# Side-chain replacements in a minibinder against a Bacteroidota S23 ribosomal protein

A phenylalanine near the C-terminus of the target, the S23 ribosomal protein from Bacteroidota, marks a largely helical site where hydrophobic side chains lie among charged ones. The binder is a 64-residue miniprotein.

Target sequence: MVEKTKFKFEKLRIWQDAMNLGEQINLIADDFPKKEAYNLSSQICRAADSVALNISEGSIVQSKPEFRKFLGYSVRSLAEVVTCLYKASNRAYISDKEFEKLYDCCFKLMNMIIAFRNKI

Starting binder: GDAELEAWVYSFLKELMRKAAGDPDDPDFVEQIVSIVKMLFPDASEERIRELYERAKREIRALQ

All structures and binding effects come from computational models of the interface, and none is measured. Binder helices 1 and 2 meet the target around that phenylalanine, Phe116. Each step makes replacements in the incumbent, the best binder up to that point.

## Step 1: serine 35 to glutamine and leucine 40 to valine

Changing serine 35 to glutamine and leucine 40 to valine is predicted to reduce affinity relative to the starting binder. In helix 2, Ser35 lies against target Leu12 and Arg13 and hydrogen-bonds to the Arg13 backbone, while Leu40 meets target Phe116 and Ile120. The variant cannot be placed reliably. Glutamine may be too long and valine too short, but their effects are not separated. The starting binder remains the incumbent.

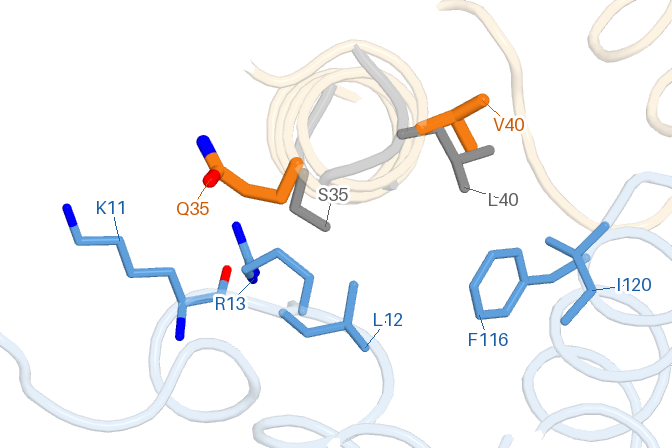
Serine 35 to glutamine and leucine 40 to valine, with old side chains gray, new ones orange, and target Lys11, Leu12, Arg13, Phe116 and Ile120 blue. In every panel, a dashed line is a polar contact in that particular model; the description keeps to bonds found in a majority of the models.

## Step 2: alanine 20 to lysine

Per the model, alanine 20 to lysine probably boosts affinity greatly. Ala20, in a binder loop, only grazes target Phe107, and the lysine finds no lasting partner. Elsewhere, binder Phe12 gains contact with target Met112, and binder Gln32 with target Ile14. The benefit may therefore be indirect, through a shift in how the helices sit. This variant becomes the incumbent.

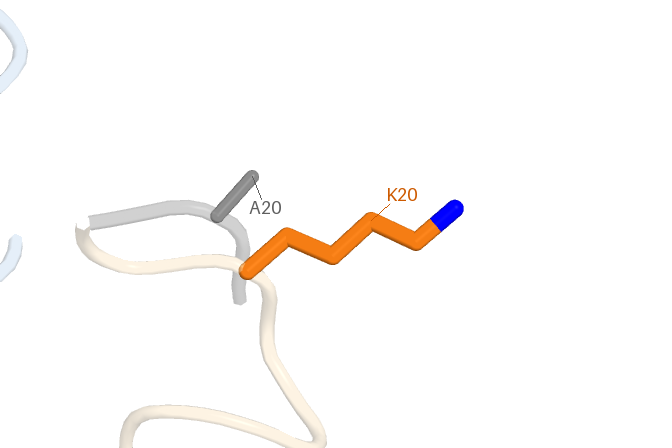
Alanine 20 to lysine, with no target residue near enough to be drawn.

## Step 3: phenylalanine 12 to valine and glutamate 31 to glutamine

In the mutant with phenylalanine 12 to valine and glutamate 31 to glutamine, predicted binding is sharply diminished. Phe12, in helix 1, spans target Met112, Ala115, Phe116 and Lys119, and Glu31, in helix 2, rests against target Arg13. No dependable binding geometry emerges. Valine plausibly covers too little of the hydrophobic surface, while glutamine removes a negative charge beside the arginine. Neither is kept.

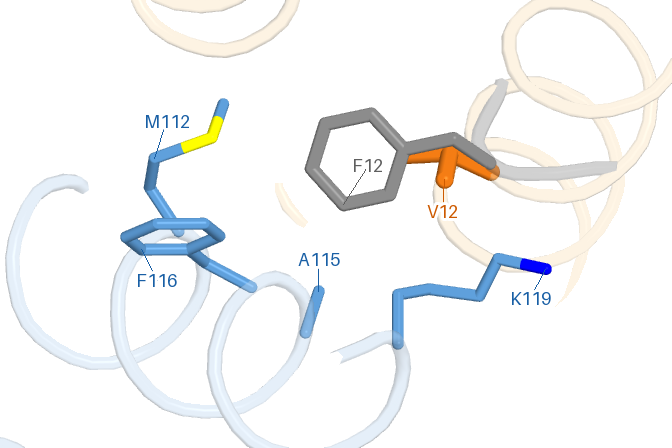
Phenylalanine 12 to valine, with target Met112, Ala115, Phe116 and Lys119.

## Step 4: arginine 18 to glutamate and isoleucine 60 to leucine

Once arginine 18 to glutamate and isoleucine 60 to leucine are in the sequence, affinity is expected to be higher. Neither position, in helices 1 and 3 respectively, holds a steady target contact before or after. Binder Glu15 newly reaches target Ala115, and binder Lys19 reaches target Asn111, but the contacts do not reveal which replacement helps or how. Both enter the incumbent.

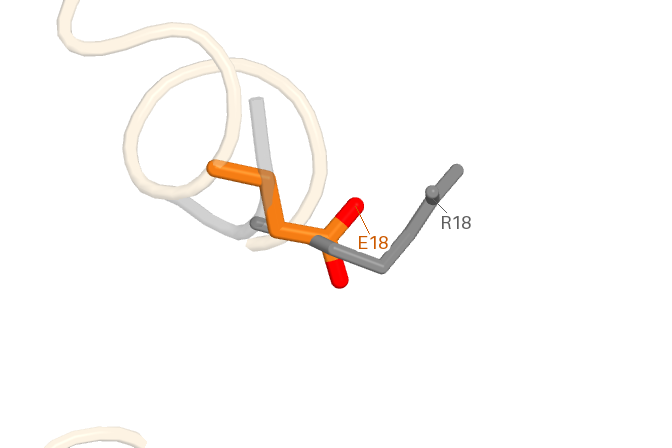
Arginine 18 to glutamate, with no target residue within drawing range.

## Step 5: serine 35 to glutamine

If the binder takes on serine 35 to glutamine alone, its modelled engagement with the target will likely be severely impaired. The variant has no well-defined position on the target. Serine's short side chain allows a hydrogen bond to the backbone of target Arg13 at close range, and glutamine, although also polar, probably cannot fit the same space. Ser35 stays.

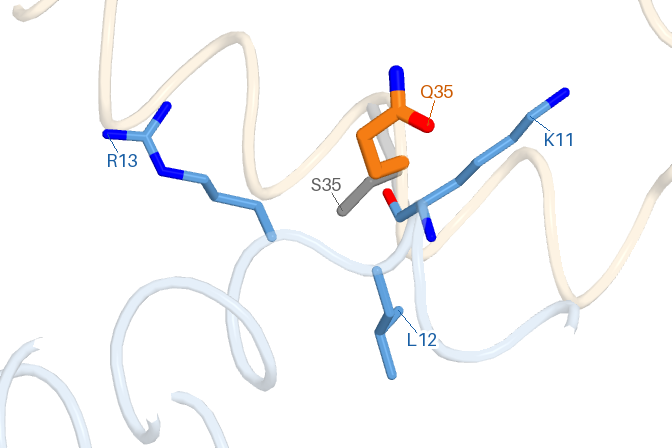
Serine 35 to glutamine, beside target Lys11, Leu12 and Arg13.

## Step 6: serine 35 to aspartate

Serine 35 to aspartate, compared with the incumbent, is predicted to reduce affinity greatly. Aspartate is shorter than glutamine and might be expected to suit target Arg13, yet the complex is again uncertain. A likely reason is that this position faces the arginine's backbone and target Leu12, where a carboxylate is costly to bury and cannot donate a hydrogen bond. The incumbent stands.

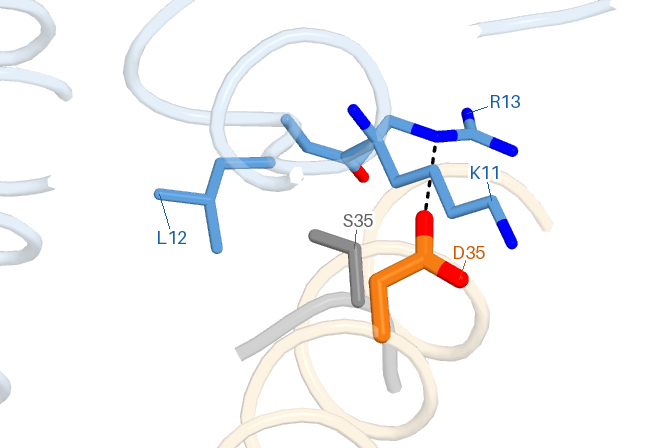
Serine 35 to aspartate, beside target Lys11, Leu12 and Arg13.

## Step 7: leucine 40 to aspartate

According to the model, leucine 40 to aspartate probably lowers affinity by a wide margin. The aspartate trades leucine's packing against target Phe116 and Ile120 for a salt bridge to target Lys64. Binder Phe12, Asp28 and Gln32 also lose their packing against target Met112, Arg13 and Ile14, respectively. The new ion pair apparently cannot repay the lost nonpolar contact, and Leu40 is retained.

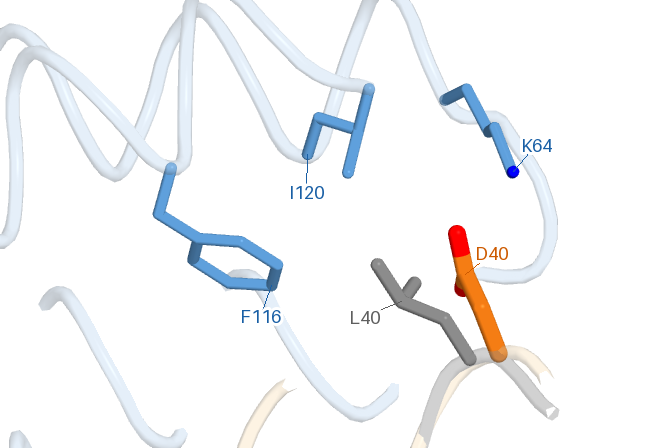
Leucine 40 to aspartate, with target Lys64, Phe116 and Ile120.

## Step 8: phenylalanine 12 to leucine and glutamate 15 to lysine

For the mutant combining phenylalanine 12 to leucine and glutamate 15 to lysine, computed binding is greatly diminished. Glu15, a helical turn from Phe12, touches target Ala115 and hydrogen-bonds to target Asn118; the new residues' contacts are unresolved. Leucine is hydrophobic but lacks the broad ring, and lysine brings positive charge near target Lys119. Either could account for the loss, and both are dropped.

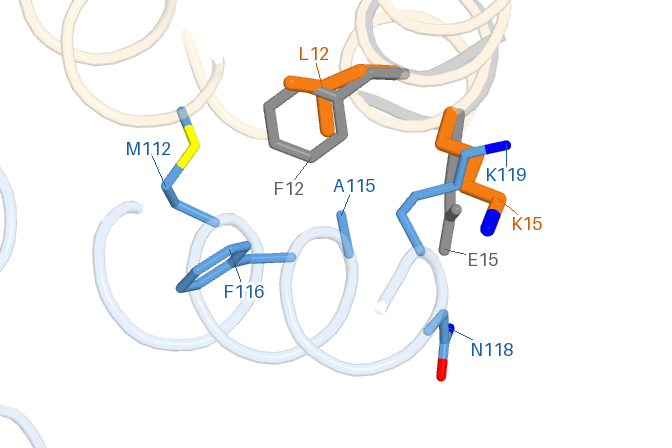
Phenylalanine 12 to leucine and glutamate 15 to lysine, with target Met112, Ala115, Phe116, Asn118 and Lys119.

## Step 9: serine 11 to arginine and leucine 16 to proline

With serine 11 to arginine and leucine 16 to proline in place, predicted affinity is far lower. Binder Ser11 hydrogen-bonds to target Lys119, and binder Leu16 covers target Met112 and Ala115. The model finds no convincing arrangement for the variant. Arginine may repel the lysine, and proline, lacking a backbone amide hydrogen, may disrupt helix 1. The incumbent is unchanged.

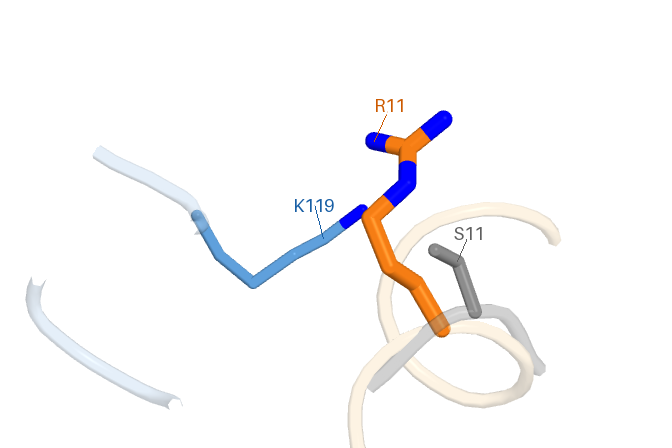
Serine 11 to arginine, beside target Lys119.

## Step 10: serine 11 to aspartate and glutamate 31 to arginine

If the binder adopts serine 11 to aspartate and glutamate 31 to arginine, its engagement is expected to be heavily impaired. Aspartate could in principle pair with target Lys119, the serine's partner, whereas arginine puts a like charge beside target Arg13. That repulsion is a plausible cause, but the geometry is uncertain and neither replacement is tested alone. Both are set aside.

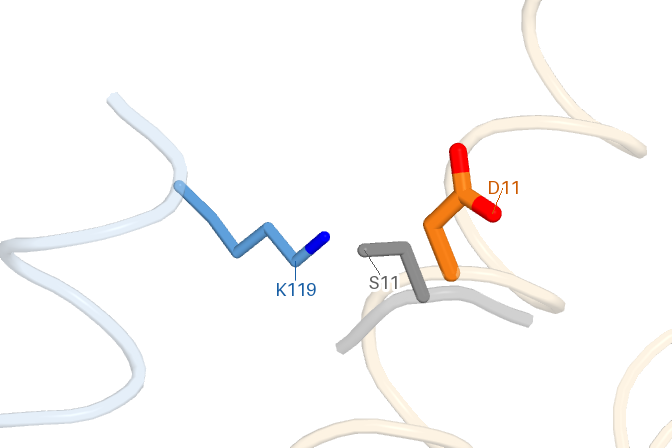
Serine 11 to aspartate, beside target Lys119.

## Step 11: glutamine 32 to leucine

Relative to the incumbent, glutamine 32 to leucine is predicted to reduce affinity steeply. From helix 2, Gln32 contacts target Arg13, Ile14 and Met112 and hydrogen-bonds to target Asp17. The variant cannot be positioned with confidence. Leucine might suit the nonpolar neighbours but offers the aspartate no partner, suggesting that the amide matters. Gln32 stays.

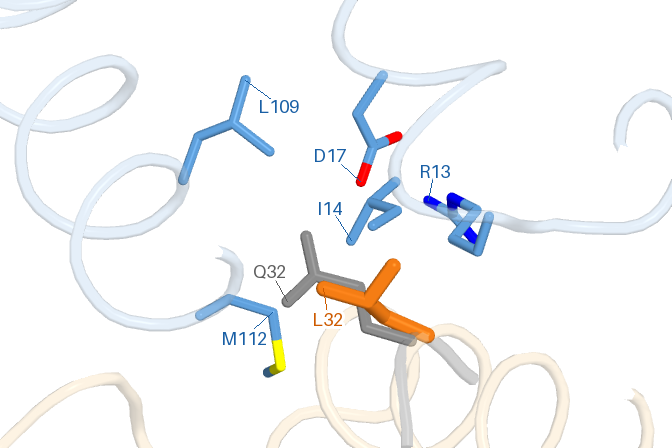
Glutamine 32 to leucine, among target Arg13, Ile14, Asp17, Leu109 and Met112.

## Step 12: alanine 21 to aspartate and serine 35 to tyrosine

Per the model, alanine 21 to aspartate with serine 35 to tyrosine probably lowers affinity drastically. Ala21, in the binder loop, sits against target Asn111, and neither new side chain has contacts that can be trusted. A bulky ring near the backbone of target Arg13 would likely crowd the interface, consistent with the other losses at position 35, though the aspartate may contribute. Neither is carried forward.

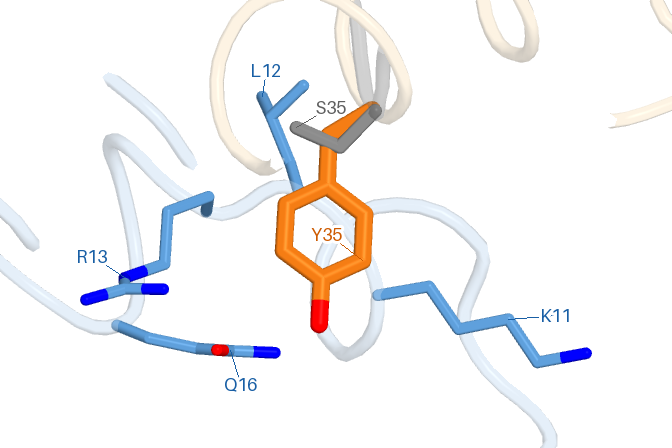
Serine 35 to tyrosine, with target Lys11, Leu12, Arg13 and Gln16.

## Step 13: lysine 20 to methionine and glutamine 32 to arginine

The mutant with lysine 20 to methionine and glutamine 32 to arginine shows much diminished binding in the model. The incumbent's Lys20 only brushes target Phe107, and the variant's placement is unclear. Arginine could pair with target Asp17, but may be too large for the glutamine's space or be repelled by target Arg13. Losing Lys20 may also cost. The incumbent holds.

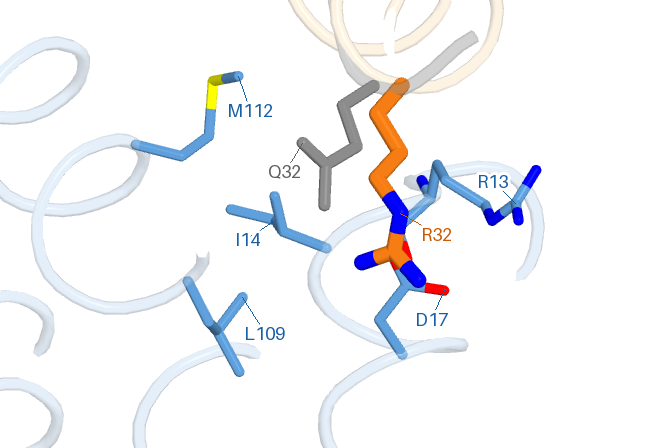
Glutamine 32 to arginine, among target Arg13, Ile14, Asp17, Leu109 and Met112.

## Step 14: serine 11 to glycine and phenylalanine 12 to tyrosine

Once serine 11 to glycine and phenylalanine 12 to tyrosine are introduced, computed affinity is far lower. No reliable complex results. Glycine removes the hydroxyl that bonds to target Lys119 and may loosen helix 1, while tyrosine adds a hydroxyl that may be poorly accommodated near target Met112, Ala115 and Phe116. Both are discarded.

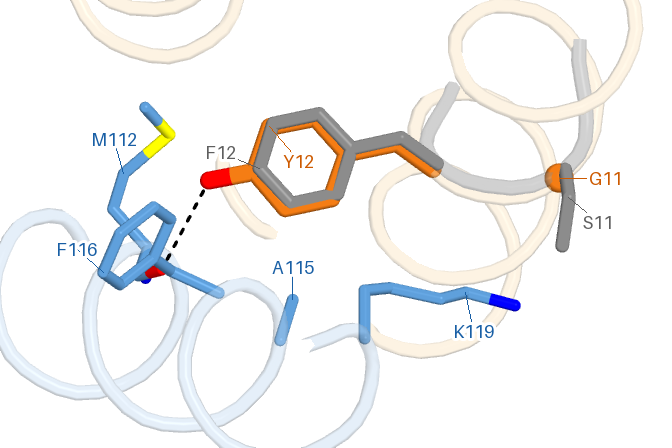
Serine 11 to glycine and phenylalanine 12 to tyrosine, with target Met112, Ala115, Phe116 and Lys119.

## Step 15: alanine 21 to glycine and methionine 39 to glutamate

If the binder takes on alanine 21 to glycine and methionine 39 to glutamate, predicted engagement is strongly impaired. Met39, in helix 2, nestles against target Leu12, Phe67 and Phe116, a patch probably ill suited to a charge. Glycine also removes the methyl group beside target Asn111. The variant's contacts are undetermined, and the incumbent is kept.

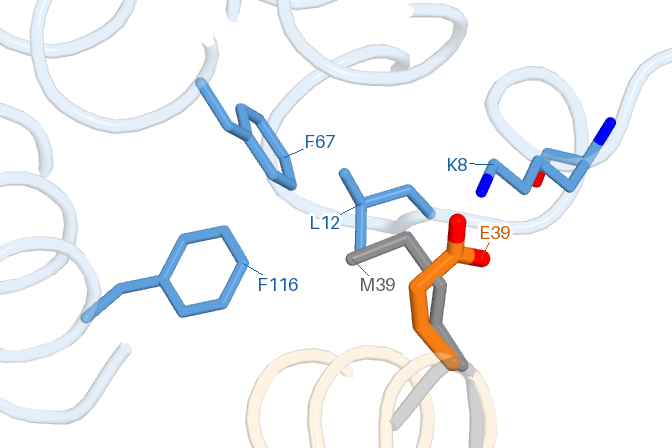
Methionine 39 to glutamate, with target Lys8, Leu12, Phe67 and Phe116.

## Step 16: leucine 16 to threonine and isoleucine 33 to valine

Leucine 16 to threonine with isoleucine 33 to valine is predicted to enhance affinity over the incumbent. Thr16, in helix 1, keeps contact with target Met112 but loses target Ala115, and Val33, in helix 2, only skims the Met112 that isoleucine pressed against. Meanwhile, binder Lys19 gains a backbone hydrogen bond to target Asn111, and binder Ala21 reaches Met112. The smaller side chains may let the end of helix 1 and the loop settle closer, though neither can be credited alone. Both are kept.

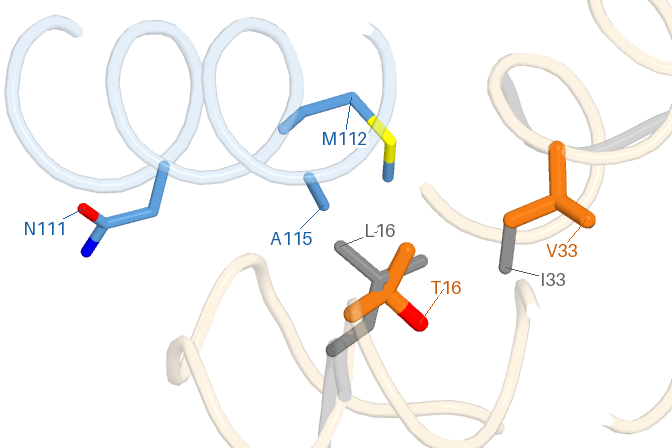
Leucine 16 to threonine and isoleucine 33 to valine, with target Asn111, Met112 and Ala115.

## The resulting binder and the preferences of the site

The best design overall carries leucine 16 to threonine, arginine 18 to glutamate, alanine 20 to lysine, isoleucine 33 to valine and isoleucine 60 to leucine. Its interface is modelled with confidence, and its predicted binding is far better than that of the starting binder.

Final binder: GDAELEAWVYSFLKETMEKKAGDPDDPDFVEQVVSIVKMLFPDASEERIRELYERAKRELRALQ

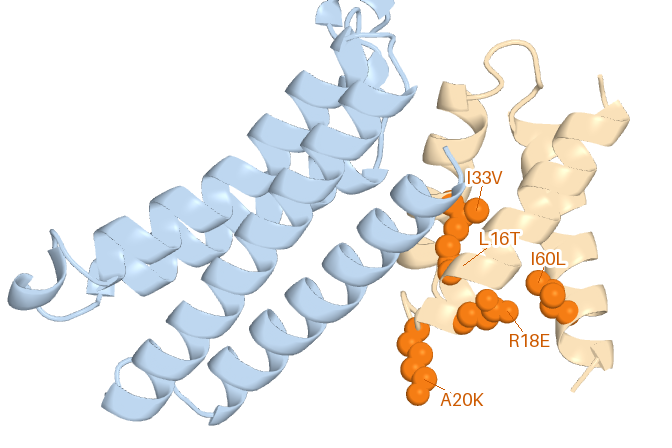
The whole final complex, with the target pale blue, the binder pale orange and side chains that differ from the start as orange spheres.

The predictions favor a hydrophobic centre in which binder Phe12, Ile36, Met39 and Leu40 cover target Leu12, Phe67, Met112, Phe116 and Ile120. Beside it, they favor a small, neutral serine at binder position 35 for the backbone of target Arg13, and a glutamine at 32 for target Asp17. Single replacements support the preferences at 32, 35 and 40; those at 12 and 39 rest on paired replacements, and that at 36 on contacts alone.

At the rim, the favored design keeps acidic Asp28 and Glu31 by target Arg13, with Ser11 and Glu15 hydrogen-bonding to target Lys119 and Asn118. The predictions argue against charge in the hydrophobic centre and bulk or charge at position 35 and, more tentatively, against positive residues facing the target's basic ones and helix breakers in helix 1. The computed gains come with lysine at 20, the pair at 18 and 60, and the smaller pair at 16 and 33, all of which leave the central side chains in place.